Q: The target is 8-oxo-dGTP diphosphatase from Terriglobia, possibly just one domain of it: MKQVVAALLLKEDKILICQRTENQPHPLKWEFPGGKIEPHEEPVAALARELEEELGIRASIGRKVTTIQHNYGANNAVELHFYLVEEYQGELQNRIFRDIRWATRKELPAFDFLEADVAMVNDIASGRLELPVSR

The starting design is a 72-residue minibinder: GWRRMARRVAEILGAVNYENSEELLYRARIALRDLARAYPNDPGARDAVRDLRRLFYDLKYYYDALNGDPGY

Structure prediction before any mutation:
Amino acid sequence: MKQVVAALLLKEDKILICQRTENQPHPLKWEFPGGKIEPHEEPVAALARELEEELGIRASIGRKVTTIQHNYGANNAVELHFYLVEEYQGELQNRIFRDIRWATRKELPAFDFLEADVAMVNDIASGRLELPVSR
Amino acid sequence: GWRRMARRVAEILGAVNYENSEELLYRARIALRDLARAYPNDPGARDAVRDLRRLFYDLKYYYDALNGDPGY
Repeated sequence: MKQVVAALLLKEDKILICQRTENQPHPLKWEFPGGKIEPHEEPVAALARELEEELGIRASIGRKVTTIQHNYGANNAVELHFYLVEEYQGELQNRIFRDIRWATRKELPAFDFLEADVAMVNDIASGRLELPVSR
Repeated sequence: GWRRMARRVAEILGAVNYENSEELLYRARIALRDLARAYPNDPGARDAVRDLRRLFYDLKYYYDALNGDPGY
């Protein structure tokens, strides 16, 4: 099963969301920034690396918020580990996405998210999954 | 300098094919990271890193799809 890390990157009452490009799998879908864990790599280190590569920031990785398993069929499954990120150094840059946005929790369901993320997005928006307000 | 490092990244990416994509994309990512860290403030190096990063991800997405990877 593929192991993926992703960030719930918070700024005040908003969360950073990212749109895939036209040439990615699931084109134009929205997601949270992150990626696959590499061989010998710890999950927290993997997420820090991915945030630097994709967004140019040096993030302080917080606690794990939730873990999601999603099955695309034909033994093609992924396990997603979501971490809270409330603080980072550096200037936020869009290095690889079609678009990035700061969205409120209530706004999230209006975005066309990856299928794997939809249930969590709805839980965040309803308050069923609670997140802190970051500075 | 940075031109030699950028040429090496481009050479690795140019050699990617179906049989070696996992290994060579990993090596290219490491080489690209090393280039970015070695010359973080050189305007030419920054332009090269931006362009090579785009090429790297285009290749990564293409071969991920060929290997049946849903892409997260």

How does it sit?

A: All structures and verdicts on binding here come from computation, with no experiment behind them. The binder's second helix sets Y26 and R29 against a charged patch of the target made up of E38, R49 and E53. Its third helix lays R53, Y57, D58 and Y61 along two target loops, one holding R95 and I96, the other N23, Q24 and P25. The binder ends in a loop, where D69 pairs with the target's K2 and K36, residues 68, 70 and 71 make backbone hydrogen bonds, and Y72 rests among the target's V4, L80, L114 and D117.

Q: What happens with Y57M and Y61H together?

A: That design scores below the parent, which is still the starting sequence. Binder Y57 lies against target I96, while Y61 touches the target's Q24 and P25 and hydrogen-bonds to Q24. After the swaps, the complex cannot be modelled reliably. Both tyrosine rings may help seat the third helix, but their effects cannot be separated here.

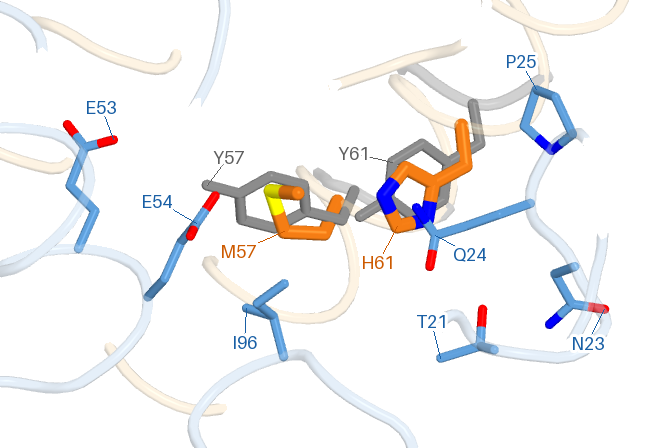
Y57M and Y61H near target N23, Q24, P25 and I96, with old side chains in gray, new ones in orange and target residues in blue. Each close-up shows one of several predicted models, with close polar atoms joined by dashes; the text goes by what most predictions agree on, which may be fewer bonds.

Q: And P70N, in the binder's final loop?

A: It scores about level with the parent and is not kept. The proline touches the target's Y72 and N76 and makes a backbone hydrogen bond to its H26. Asparagine simply leans on H26, and the third helix loses some contact with target I96 and P25. The contacts don't explain why this costs so little.

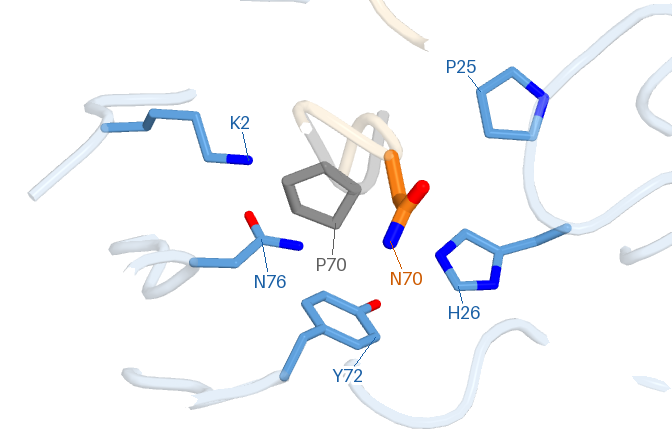
P70N beside target H26, Y72 and N76.

Q: What about R29H with Y72R?

A: This pair scores above the parent and replaces it. Binder R29 forms salt bridges with the target's E38 and E53, but also lies near the positive R49. H29 makes a hydrogen bond to E53, and binder R33 takes over the bridge to E38, along with the closeness to R49. At position 72, arginine keeps the contacts with target V4, L80 and L114 and forms salt bridges with E31 and D117, though it sits near another positive residue, R20. Binder Y61 loses its hydrogen bond to target Q24. Either swap could account for the predicted gain.

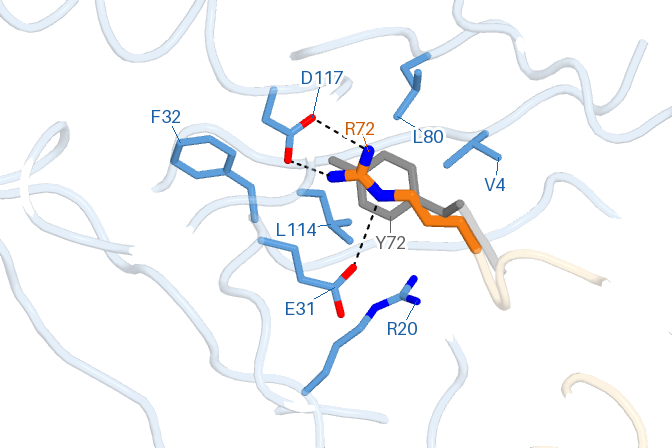
Y72R among target V4, R20, E31, L80, L114 and D117.

Q: With H29 and R72 in the parent, how does G71Y do?

A: It scores below the parent. The glycine's backbone hydrogen-bonds to target R20. Tyrosine loses that bond and settles against target L114, which binder R72 no longer touches. Glycine allows backbone angles that other residues find difficult, so the loop may need it to reach R20.

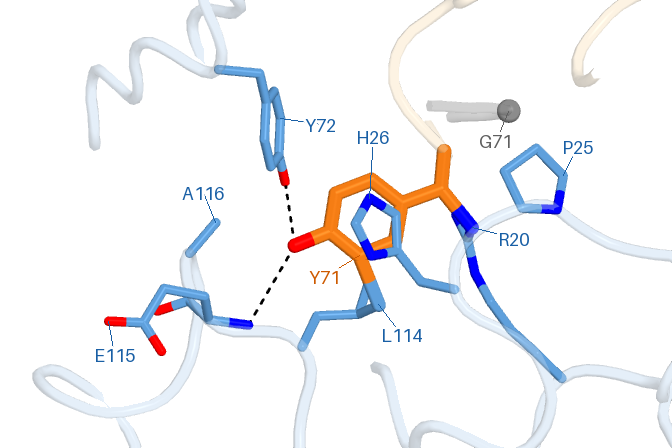
G71Y near target R20 and L114.

Q: Suppose G71Y is combined with R53Y.

A: The result scores far below the parent. Binder R53 lies against target R95 and G71 bonds to target R20, but with both changed to tyrosine, no dependable placement emerges. The fall is larger than with G71Y alone, which casts suspicion on position 53.

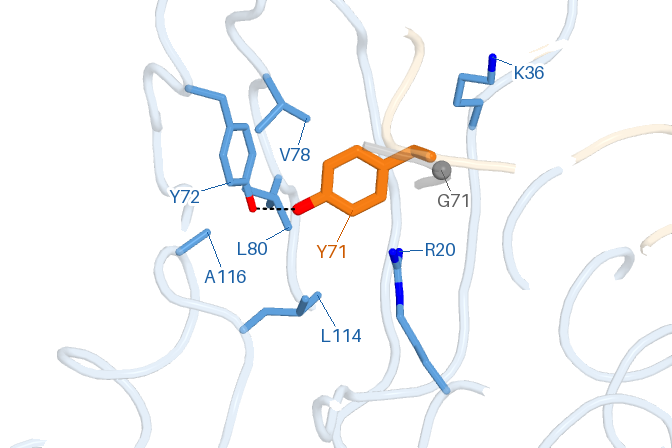
G71Y in the double variant, with target R20, K36, Y72 and L114.

Q: How about V16A with R53Y?

A: That also scores far below the parent, and its position on the target is uncertain. Binder V16 is in a loop with no consistent target contact, although shortening it could affect the binder's own fold. R53 does touch the target, at R95, so its loss is the likelier cause.

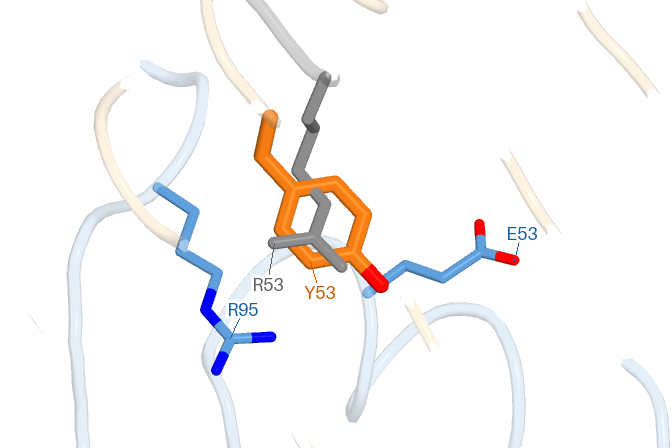
R53Y near target E53 and R95.

Q: What comes of H29R plus A65Y?

A: The design scores far below the parent. Where H29 has a hydrogen bond to target E53, arginine regains the salt bridges to E38 and E53 and again sits close to R49, while binder R33 loses its bridge to E38. In the third helix, A65 just grazes target P25, and the much larger tyrosine finds no lasting contact. Either swap may be responsible, but the restored salt bridges evidently don't secure a better prediction.

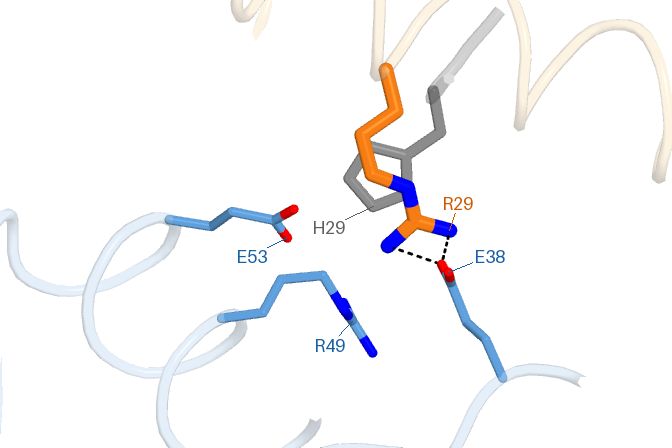
H29R facing target E38, R49 and E53.

Q: What does R53Y do by itself?

A: Alone, it scores far below the parent, so this swap is enough to produce the kind of fall seen in both pairs containing it. The arginine lies against target R95, and with tyrosine the binder has no trustworthy placement. Replacing one of two neighboring positive charges might seem helpful, but arginines can stack their flat guanidinium groups, and that may be happening here.

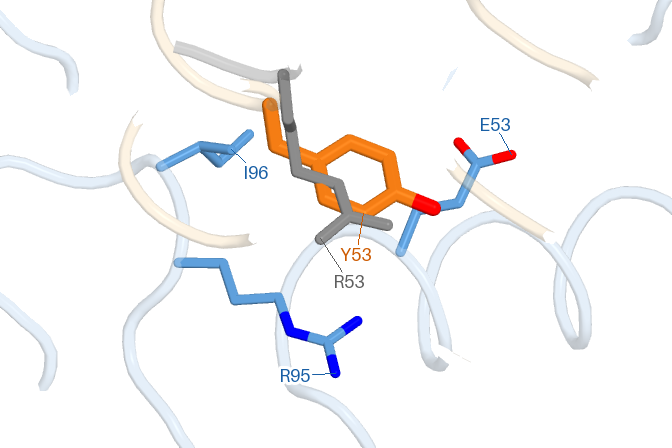
R53Y with target E53, R95 and I96.

Q: Back in the loop, what about P70T?

A: Threonine scores below the parent. In this parent, the proline makes a backbone hydrogen bond to target R20 and touches the target's Y72 and N76. Threonine keeps the bond and the Y72 contact, but trades N76 for H26. Its neighbors shift too: binder G71 loses its bond to R20, and binder R72 leaves target L80 and L114 while gaining contacts with E31 and F32. Proline's ring may help hold this loop in register.

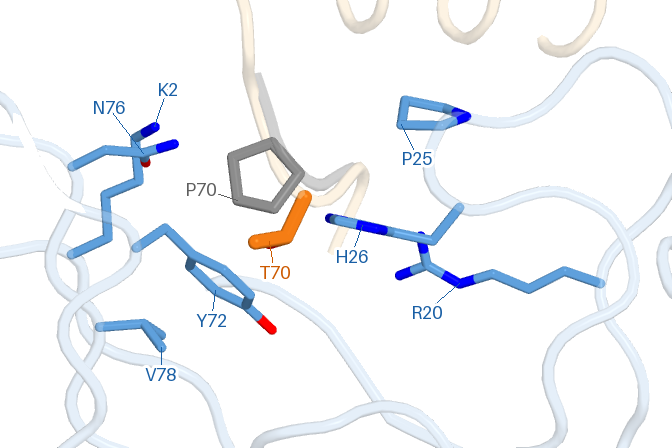
P70T among target R20, H26, Y72 and N76.

Q: And P70L?

A: It too scores below the parent. Leucine keeps proline's contacts with the target's Y72 and N76 and adds H26, but its backbone hydrogen bond moves from R20 to H26. As with threonine, binder G71 loses its bond to R20, which may be the shared cost. Asparagine was tolerated in the earlier parent, so the preference for proline is not absolute.

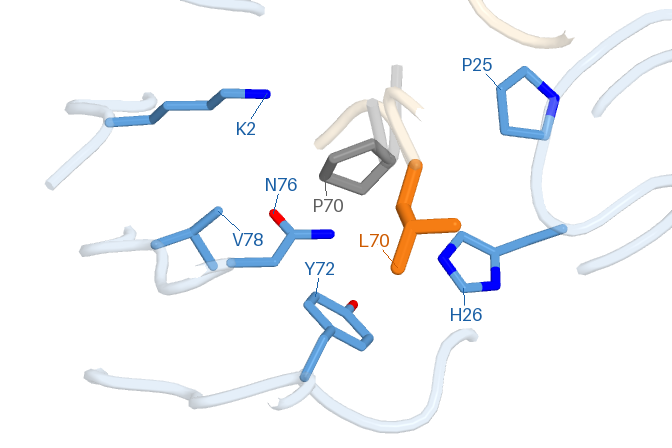
P70L beside target H26, Y72 and N76.

Q: How does Y57G fare in the third helix?

A: It scores far below the parent. The tyrosine covers target I96, and without it the predicted docking is unreliable. Glycine offers no side chain to that hydrophobic residue and also tends to loosen helices, so both effects may contribute.

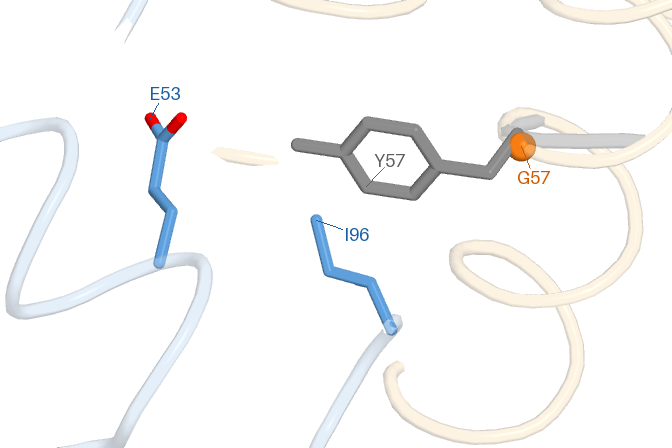
Y57G laid onto the earlier design's pose, near target E53 and I96.

Q: What about R53K, which keeps the charge?

A: Even lysine scores far below the parent. Arginine's contact with target R95 gives way to a complex that cannot be placed with confidence. Positive charge is apparently not enough, which fits a role for the flat guanidinium group that lysine lacks.

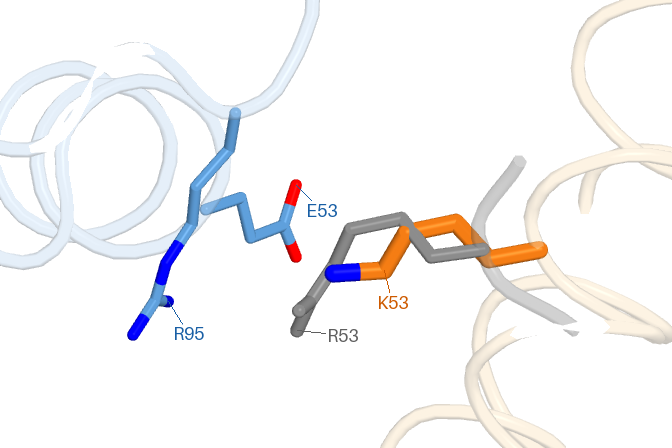
R53K near target E53 and R95.

Q: And a neutral residue there, R53N?

A: Asparagine scores far below the parent as well, again without a convincing arrangement on the target. It removes the like-charge pairing with target R95, but may be too short to replace arginine's contact. With no reliable structure, that remains an inference.

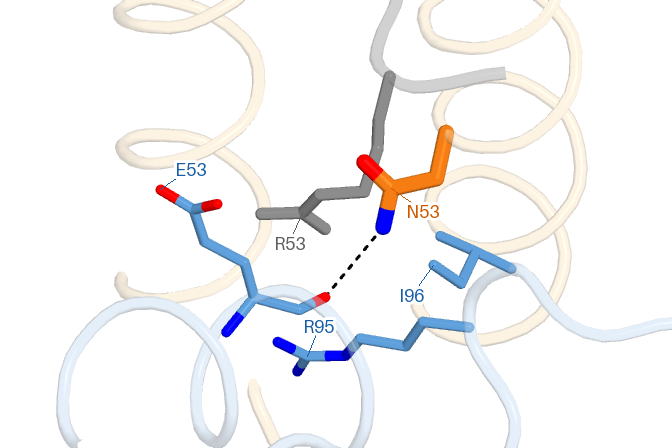
R53N with target E53, R95 and I96.

Q: What happens when E11D accompanies G71Y?

A: The pair scores below the parent. Position 11, in the binder's first helix, makes no regular target contact as either acid. Y71 again loses glycine's bond to target R20, this time lying against V4, G35 and K36, and binder Y26 loses touch with target E38. The outcome resembles G71Y alone: the ring finds different partners, but they don't seem to repay the lost bond.

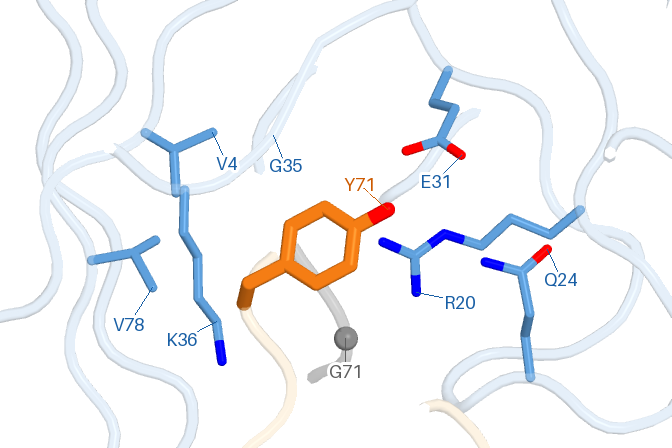
G71Y among target V4, R20, G35 and K36.

Q: How does Y57H turn out?

A: Histidine scores far below the parent. Tyrosine's contact with target I96 is replaced by an uncertain docking. Histidine is aromatic, but it is smaller and more polar, so it is probably a poorer partner for isoleucine.

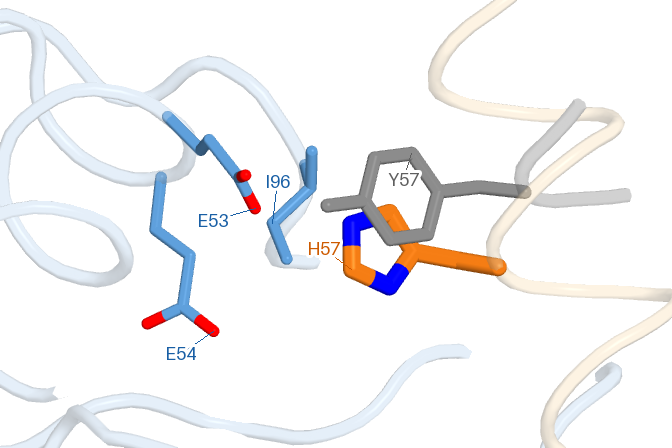
Y57H near target E53, E54 and I96.

Q: And A65V?

A: Valine scores above the parent and is carried forward. Alanine only brushes target P25, whereas valine rests properly against its ring. The added methyl groups appear to fill a small hydrophobic gap. Tyrosine made no such contact here, suggesting that a compact side chain fits better, though that design also contained H29R.

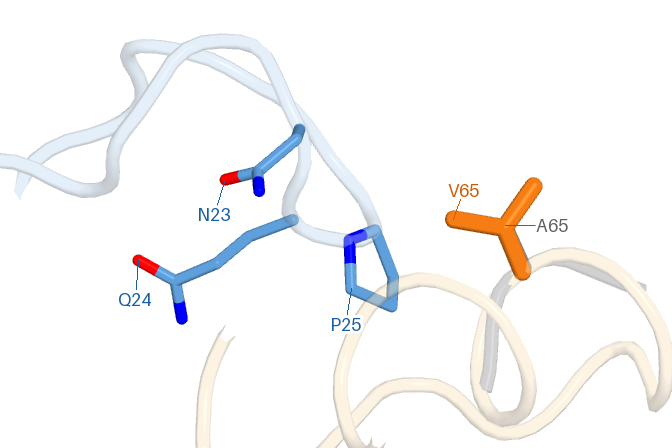
A65V beside target N23, Q24 and P25.

Q: With V65 in the parent, what does R53Y do?

A: It still scores far below the parent. The arginine remains close to target R95, though not in firm contact in this model, and tyrosine again leaves the binder's placement in doubt. That sparse contact doesn't fully explain such sensitivity, so stacking may be only part of the reason.

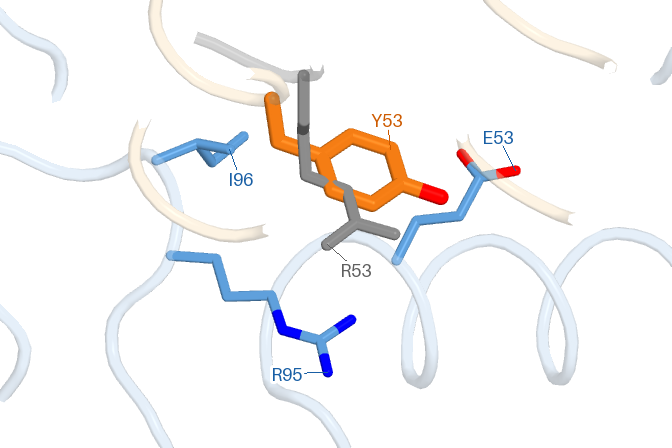
R53Y in the V65 design, with target E53, R95 and I96.

Q: What about R72Y, returning to the starting residue?

A: Tyrosine scores above the parent and is kept. Arginine forms salt bridges with target E31 and D117 and touches L80 and L114. Tyrosine gives up the bridges, keeps both leucines, and adds the target's V4, K36, V78 and Y72, with a hydrogen bond to that target tyrosine. This largely hydrophobic pocket seems to suit a ring better than a charge. It also hints that R29H drove the earlier paired gain, although that swap is never scored alone.

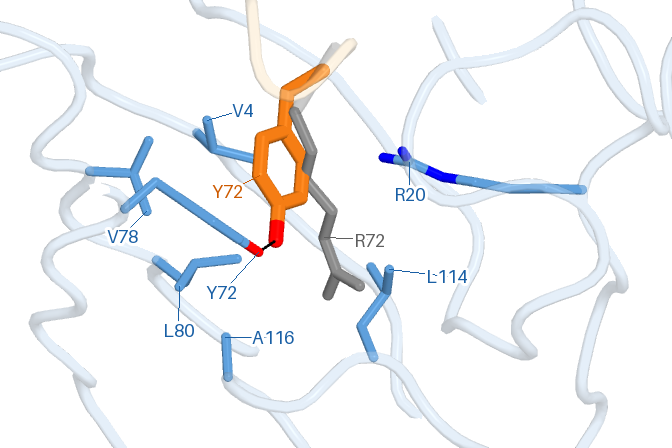
R72Y among target V4, Y72, V78, L80 and L114.

Q: And Y57F with D58S?

A: Together they score far below the parent. Phenylalanine keeps tyrosine's contact with target I96, while serine loses the hydrogen bond that binder D58 makes to target N23. That lost bond is the visible suspect, but the missing tyrosine hydroxyl could matter too, and neither swap is isolated.

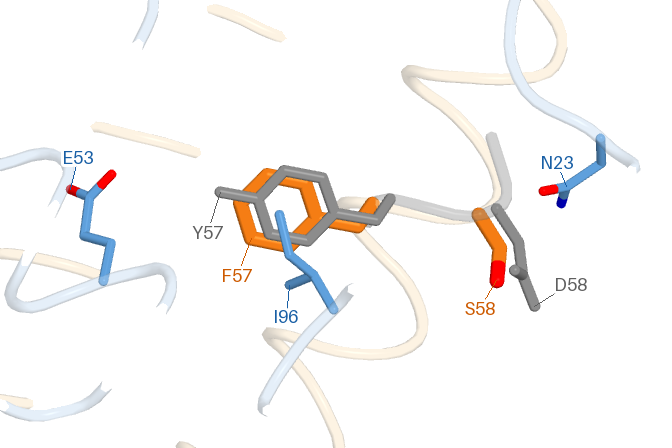
Y57F and D58S near target N23 and I96.

Q: Which design is best overall?

A: The one with H29, V65 and the restored Y72: GWRRMARRVAEILGAVNYENSEELLYRAHIALRDLARAYPNDPGARDAVRDLRRLFYDLKYYYDVLNGDPGY

It differs from the starting design only by R29H and A65V, yet scores far above it, and its interface is predicted with confidence.

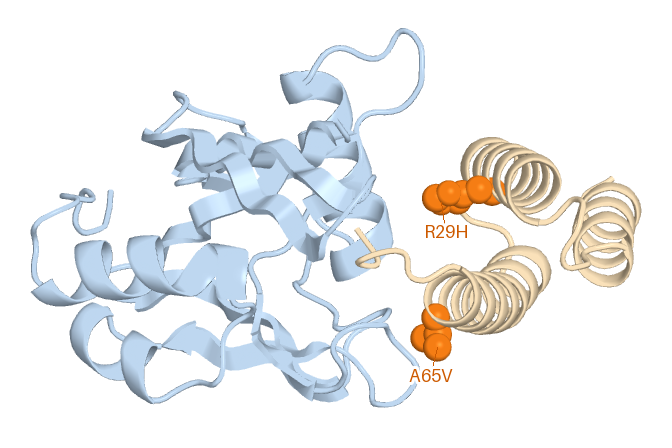
The whole final complex, with the target in pale blue, the binder in pale orange and side chains that differ from the start as orange spheres.

Q: So what does this target want from a binder?

A: Along the third helix, the predictions favor arginine at 53 beside target R95, tyrosine at 57 over I96, and a compact hydrophobic valine at 65 against P25. Binder D58 and Y61, facing target N23 and Q24, look worth keeping, though each is changed only alongside position 57. On the second helix, the favored arrangement has H29 hydrogen-bonding to target E53, with R33 supplying salt bridges to E38 and E53.

In the final loop, the best model has D69 paired with target K2 and K36, and proline at 70 and glycine at 71 presenting their backbone to R20. Tyrosine at 72 fills the pocket lined by the target's V4, Y72, V78, L80 and L114.

The predictions argue against replacing R53, even with lysine, against glycine or histidine at 57, and against tyrosine at 71 or other loop swaps that break the backbone bonds to R20. They also warn against judging by charge alone: the like-charged arginine at 53 is best left in place, while the salt-bridging arginine at 72 is outscored by a well-fitted ring.